Varying a minibinder against a DUF211 protein

The target is a DUF211 domain-containing protein from Thermoproteaceae.

Target sequence: MSGGDEPLLRRVVLDVDAPSELEIIKLANELGRIKGVAAVYVKVEETDVGVLGLRIVMEGSIDFNEIRRVIEVNGAVIRSIDEVSVGEYILKG

Starting minibinder: SKEAEKLAEKLYEALSKIFREELGIITKSYDIRPLIAGELIKIIYRALKAAEDEATKELLAGTHRALLDMHHEFKQARKAERAAQQ

All structures and binding effects here are computed predictions, not experimental measurements.

Q: The binder's Pro34, in helix 2, only grazes the target's Asp48. What does P34I do?

A: It brings a predicted gain and becomes the incumbent, the design that further swaps build on. Ile34 makes no lasting contact, but binder Ile41, Tyr45 and Lys75 now pack against target Pro19, Leu22 and Asp48 respectively, while binder His71 loses its hydrogen bond to Asp48. Proline disrupts helices, so removing it may let helix 2 settle better.

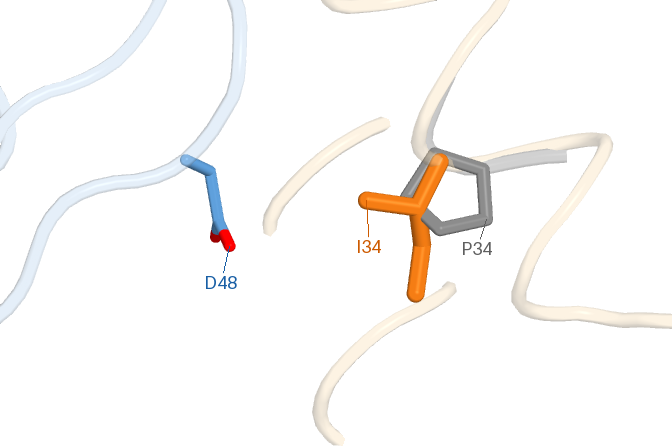
P34I beside target Asp48, with the old side chain gray, the new one orange and the target blue. Throughout, dashed lines are the polar contacts of just the one model drawn; the description keeps to bonds found in a majority of the models.

Q: In binder helix 3, Arg65 touches target Val77, His71 touches Asp48 and Val51, His72 rests on Arg79, and Lys75 forms salt bridges with Glu46 and Asp48. How do R65W, H71F, H72D and K75R fare together?

A: The predicted loss is large. Trp65 hardly reaches the target, and binder Leu68 slips off target Val51. Asp72 pairs with target Arg79 and Arg75 with target Asp17, but each also lies near a like charge. Repulsion and lost packing may both contribute.

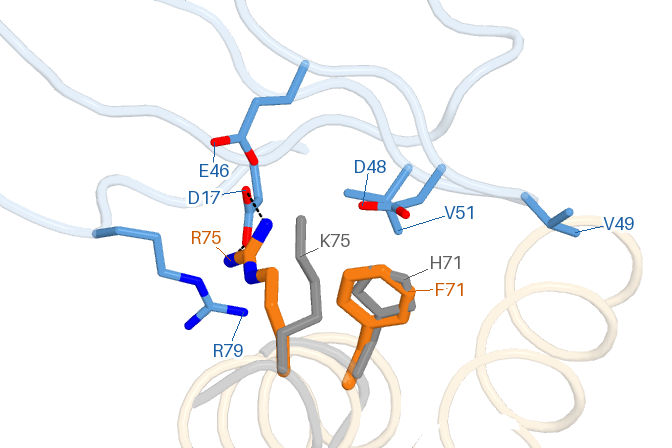
K75R and H71F near target Asp17, Glu46, Asp48, Val51 and Arg79.

Q: The binder's Gly38 skims target Val49 and Gly50, Lys42 lies against Gly50, and His71 meets Asp48 and Val51. What follows from G38L, K42W and H71W?

A: The variant badly underperforms in silico, and no reliable binding arrangement emerges. All three swaps add bulk facing the same stretch of the target, so crowding is a plausible cause.

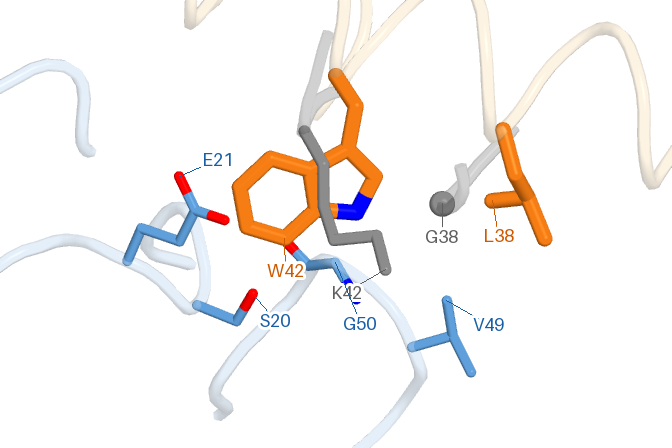
K42W and G38L laid onto the incumbent's pose, near target Ser20, Glu21, Val49 and Gly50.

Q: On the binder, Arg65 contacts target Val77, Asp69 pairs with Arg79, and Lys75 pairs with Glu46 and Asp48. What about R65G, D69A and K75Y?

A: This is expected to be a much weaker binder. Tyr75 hydrogen-bonds to target Glu46 and other hydrogen bonds appear, but those salt bridges vanish and binder Leu68 leaves target Val51 and Val77. Besides the lost charge pairing, a flexible glycine may destabilize helix 3.

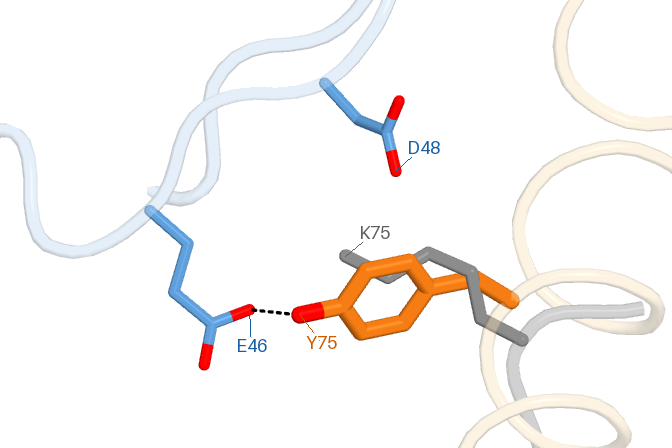
K75Y with target Glu46 and Asp48.

Q: Binder Gly38 and Glu39 sit by target Val49, Ile41 touches Pro19, and Leu68 contacts Val51, Val77 and Arg79. What is the effect of G38P, E39N, I41N and L68A?

A: The predicted effect is strongly negative, and the binder cannot be placed with confidence. Proline may distort helix 2, while the swaps at 41 and 68 remove hydrophobic surface from the interface.

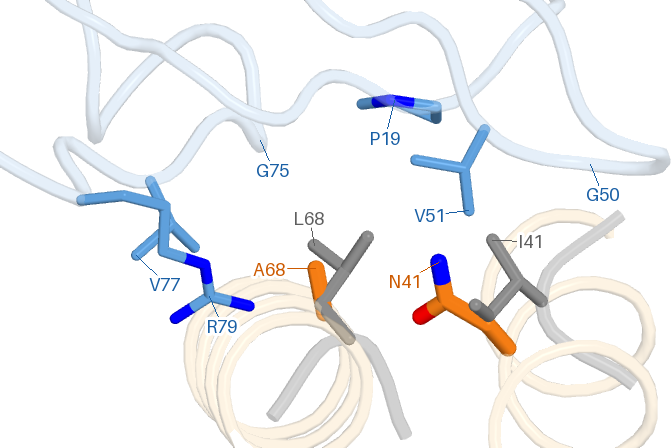
L68A and I41N laid onto the incumbent's pose, near target Pro19, Val51, Val77 and Arg79.

Q: The binder's Gly38 brushes target Val49 and Gly50, Arg46 pairs with Glu21, His72 touches Arg79, and Lys75 pairs with Glu46 and Asp48. How do G38S, R46L, H72M and K75E perform?

A: They give a large predicted loss, with no trustworthy complex to inspect. Two positive charges facing acidic target residues are gone, one of them reversed, which probably spoils the charge match.

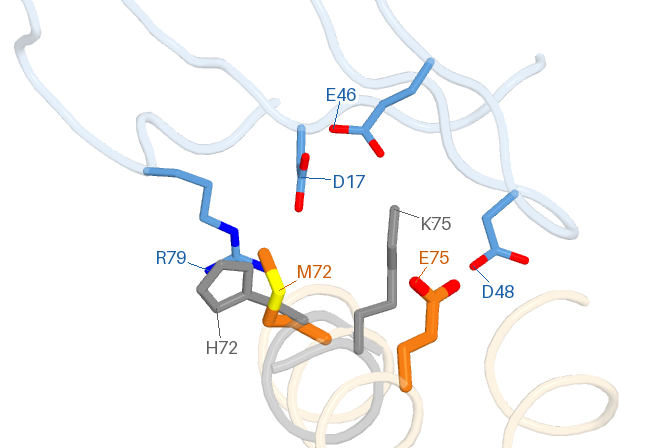
K75E and H72M near target Asp17, Glu46, Asp48 and Arg79.

Q: Binder Lys42, in helix 2, rests on target Gly50. What does K42I do alone?

A: It is predicted to be neutral, so the incumbent stays. Ile42 covers the same glycine, suggesting that this contact needs no charge.

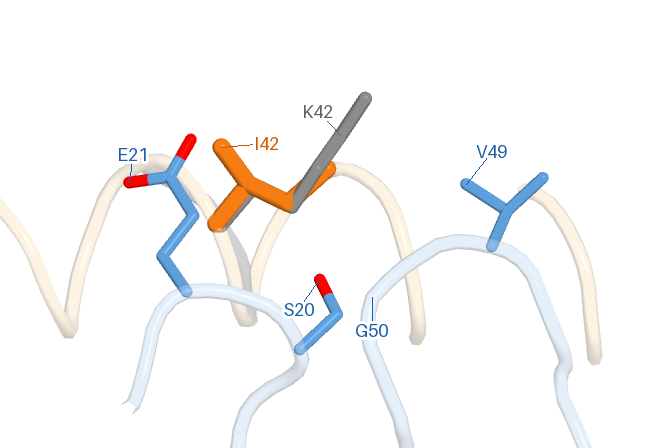
K42I near target Ser20, Glu21, Val49 and Gly50.

Q: Binder Lys42 touches target Gly50, Lys49 has no regular partner, and Lys75 pairs with Glu46 and Asp48. What if K42I comes with K49Q and K75R?

A: Predicted binding is about the same, and the swaps are not kept. Ile42 holds its contact and Gln49 stays free. Arg75 still lies against target Asp48 but pairs with Asp17, so either positive residue seems workable in this acidic patch.

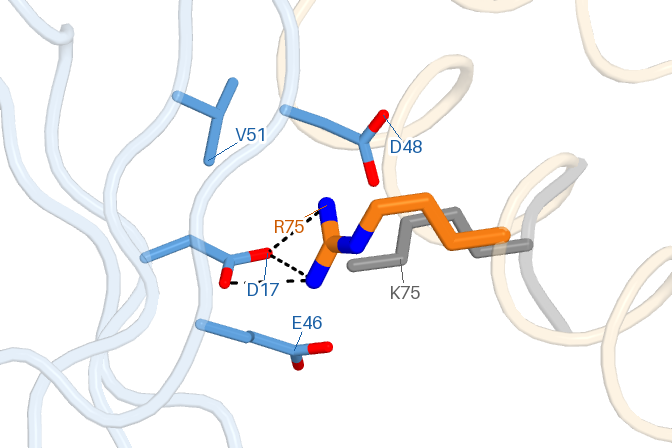
K75R with target Asp17, Glu46, Asp48 and Val51.

Q: The binder's Arg33 has no stable contact, while Lys42 touches target Gly50, Tyr45 covers Pro19, Glu21 and Leu22, and His64 meets Pro19 and Gly75. What comes of R33K, K42I, Y45F and H64S?

A: The variant outperforms the incumbent in silico, and all four swaps carry forward. Lys33 remains free, and Ile42 and Phe45 keep their predecessors' contacts. Ser64 hydrogen-bonds to the backbone of target Gly75, and nearby binder Ala61 and Arg65 gain contacts with target Val73 and Glu72. The small serine may let helix 3 sit closer, though its effect is not isolated.

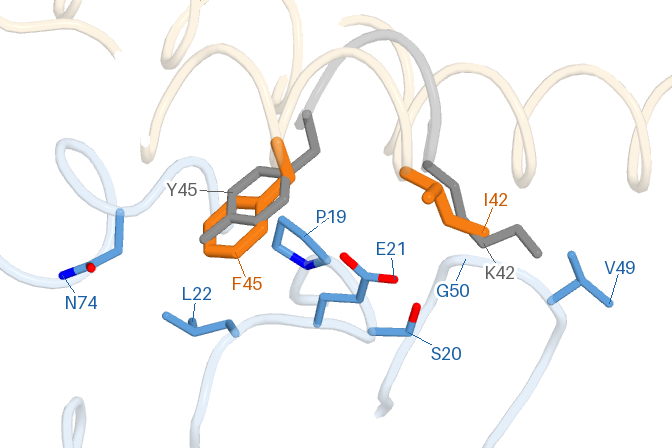
Y45F and K42I near target Pro19, Glu21, Leu22 and Gly50.

Q: Binder Gly38 lightly touches target Val49 and Gly50, Phe45 covers Pro19, Glu21 and Leu22, and His71 contacts Asp48 and Val51. How do G38E, F45Q and H71R compare?

A: Together they are predicted to be deleterious. Gln45 keeps the same neighbors, and binder Arg71 and Lys49 form salt bridges with target Asp48 and Glu21. However, Glu38 puts negative charge near that aspartate, and binder Leu35 and Glu39 lose target Val49. The new charge pairs apparently fail to compensate.

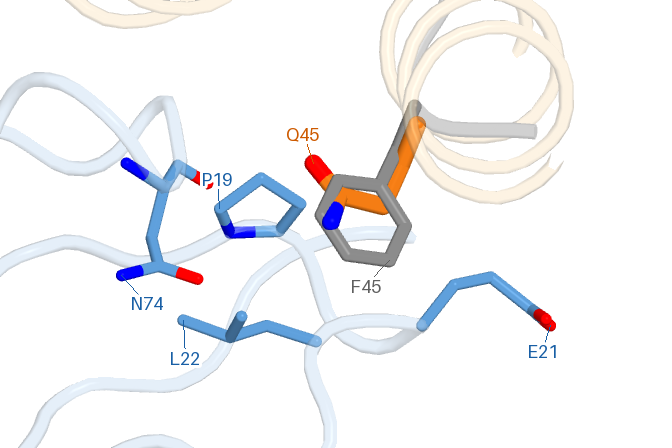
F45Q with target Pro19, Glu21, Leu22 and Asn74.

Q: Binder Ile42 sits on target Gly50, Phe45 spans Pro19, Glu21 and Leu22, and Phe74 has no lasting contact. What happens with I42K, F45Y and F74L?

A: Little changes in silico, and the incumbent remains. Lys42 adds a contact with target Glu21, Tyr45 covers the same loop, and Leu74 stays unengaged. These reversions hint that positions 42 and 45 did not drive the earlier predicted gain.

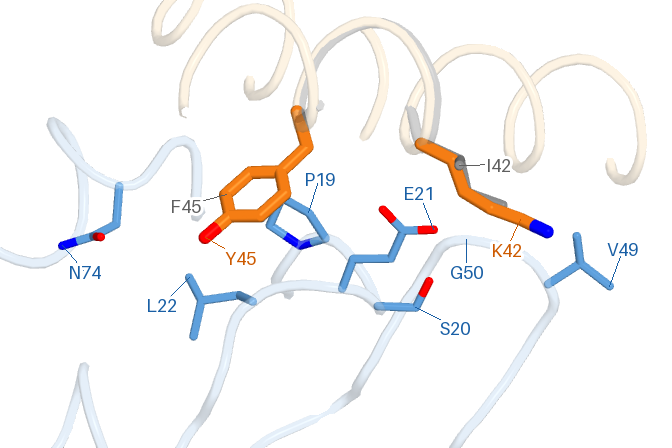
F45Y and I42K near target Pro19, Glu21, Leu22 and Gly50.

Q: The binder's Ile34 grazes target Asp48, Ile41 touches Pro19, and His72 leans on Arg79. What do I34R, I41Y and H72Q bring?

A: A far weaker binder is expected. Arg34 pairs with target Asp48, and Tyr41 reaches Ala18, Val51 and the Gly75 backbone too. Yet Gln72 makes only glancing contact, and binder Leu35, Arg46 and Ala61 lose packing. The bulky tyrosine may shift the binder, gaining contacts locally at a cost elsewhere.

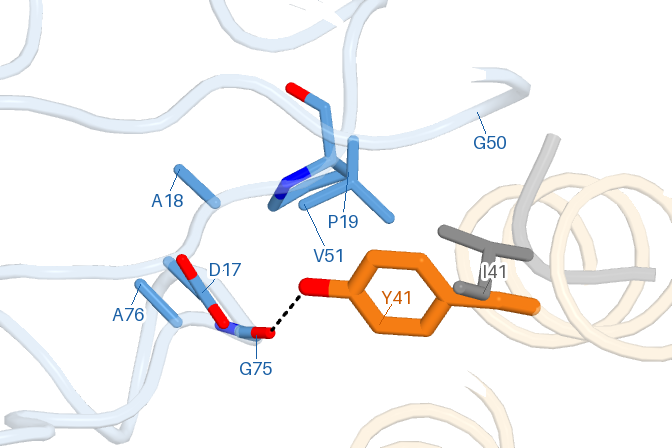
I41Y with target Ala18, Pro19, Val51 and Gly75.

Q: Binder Glu39 touches target Val49, whereas the binder's Lys28, in a loop, and Ala77, in helix 3, have no steady partners. What is the result of K28D, E39L and A77L?

A: The set is predicted to be beneficial and becomes the incumbent. None of the new residues holds a target contact, and binder His71 loses a hydrogen bond to target Asp48 that had re-formed. The contacts do not explain this result.

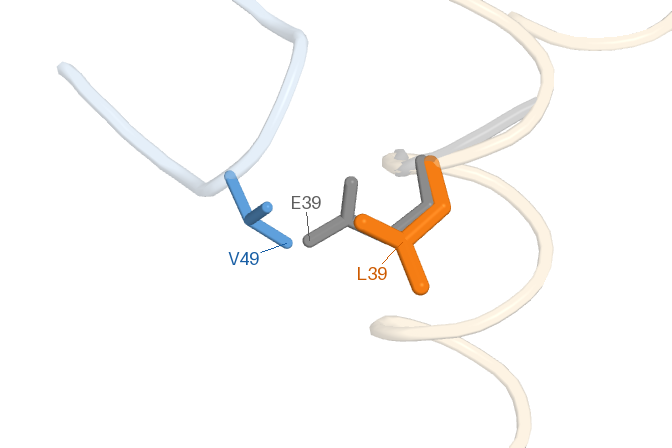
E39L beside target Val49.

Q: Binder Lys49 is free, Ala61 touches target Val73, and Ser64 bonds to Gly75. Binder Leu68 nestles among target Asp17, Ala18, Val51, Ala76 and Val77, with a backbone hydrogen bond to Arg79. What about K49Y, A61L, S64L and L68F?

A: The variant underperforms by a wide margin in silico. Tyr49 stays free and Leu61 keeps its neighbor, but the hydrogen bonds from positions 64 and 68 disappear. Binder Arg65 trades its backbone bond to target Glu72 for a salt bridge and loses Gly75 and Ala76. Larger side chains probably hold helix 3 away from this surface.

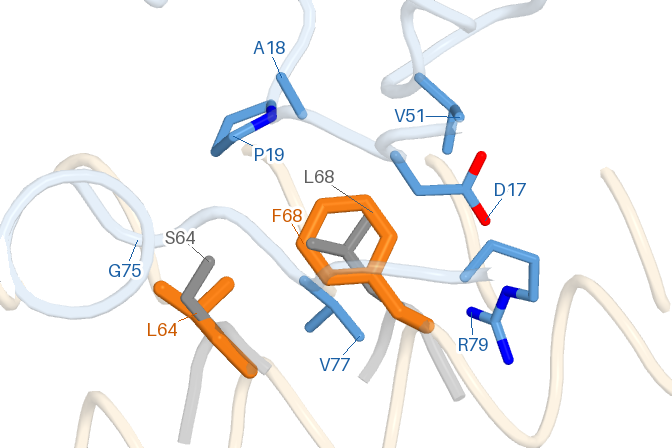
L68F and S64L near target Asp17, Ala18, Pro19, Val51, Gly75 and Val77.

Q: The binder's Phe45 lies over target Pro19, Glu21 and Leu22. What does F45Y do by itself?

A: The predicted effect is neutral, and Phe45 stays. Tyrosine covers the same residues, suggesting that its hydroxyl matters little.

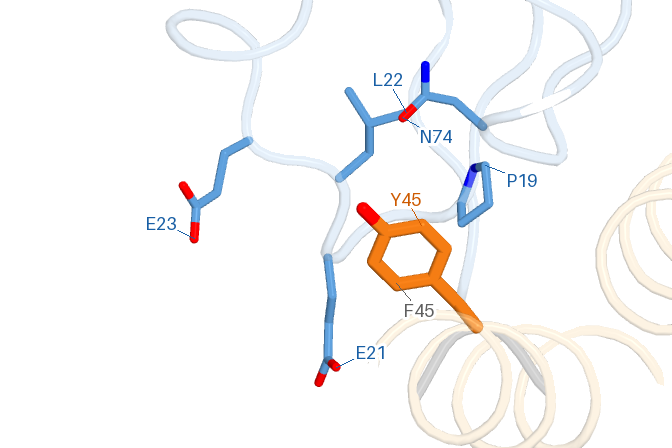
F45Y with target Pro19, Glu21 and Leu22.

Q: Binder Gly38 skims target Val49 and Gly50, Arg46 pairs with Glu21, and Arg65 stretches across Glu72, Gly75, Ala76 and Val77. How do G38L, R46N and R65H fare?

A: They produce a large predicted loss. Leu38 presses on target Val49 and Gly50, Asn46 only hydrogen-bonds to Glu21, and His65 retains just Val77. Binder Lys49 takes over the salt bridge, so lost packing at 65 or crowding at 38 may matter more.

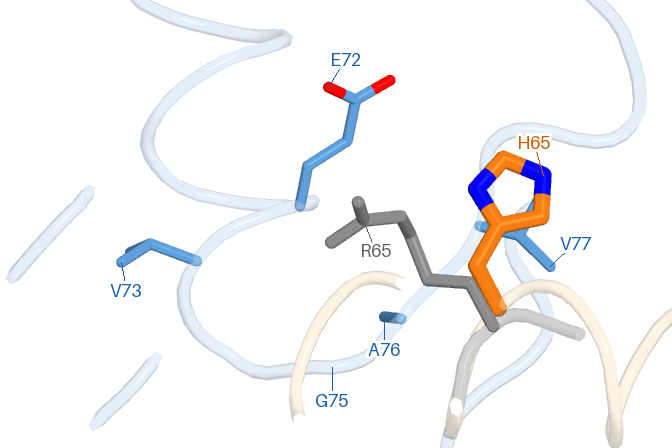
R65H near target Glu72, Gly75, Ala76 and Val77.

The best design carries K28D, R33K, P34I, E39L, K42I, Y45F, H64S and A77L. It is expected to be a much stronger binder than the start, and its interface is modelled with confidence.

Final sequence: SKEAEKLAEKLYEALSKIFREELGIITDSYDIKILIAGLLIIIIFRALKAAEDEATKELLAGTSRALLDMHHEFKQLRKAERAAQQ

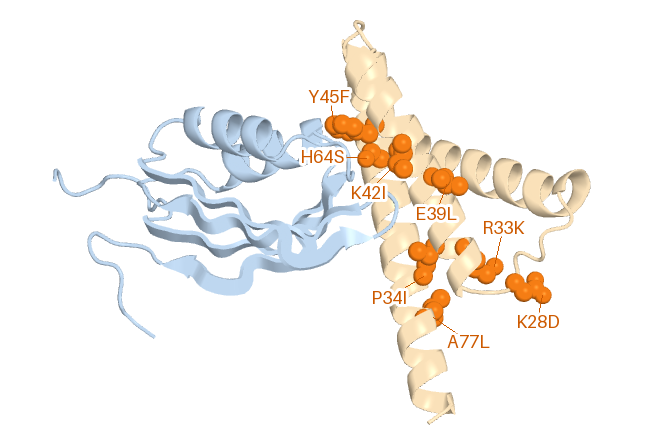
The final complex, with the target pale blue, the binder pale orange and side chains that differ from the start as orange spheres.

For this target, the predictions favor a closely fitted hydrophobic center. Binder Leu68 sits against target Val51 and Val77, Ile41 on Pro19, Leu35 on Val49, and either Phe or Tyr at 45 over Pro19, Glu21 and Leu22. Small binder residues appear to allow that fit: Gly38, Ala61 and Ser64, which bonds to the target backbone. Binder position 42 accepts Lys or Ile.

Around the center, they favor matched charges, with binder Arg46 facing target Glu21, Asp69 facing Arg79, and Lys or Arg at 75 facing the acidic patch around Asp48. The better designs also keep binder Arg65 along target Val77, His71 on Asp48 and Val51, and His72 on Arg79.

The predictions argue against proline in helix 2, replacing Gly38, adding bulk at 41, 61 or 68, trimming Leu68, and removing or reversing the paired charges. Most of these warnings come from swaps made in groups, so the blame on any single position remains an inference.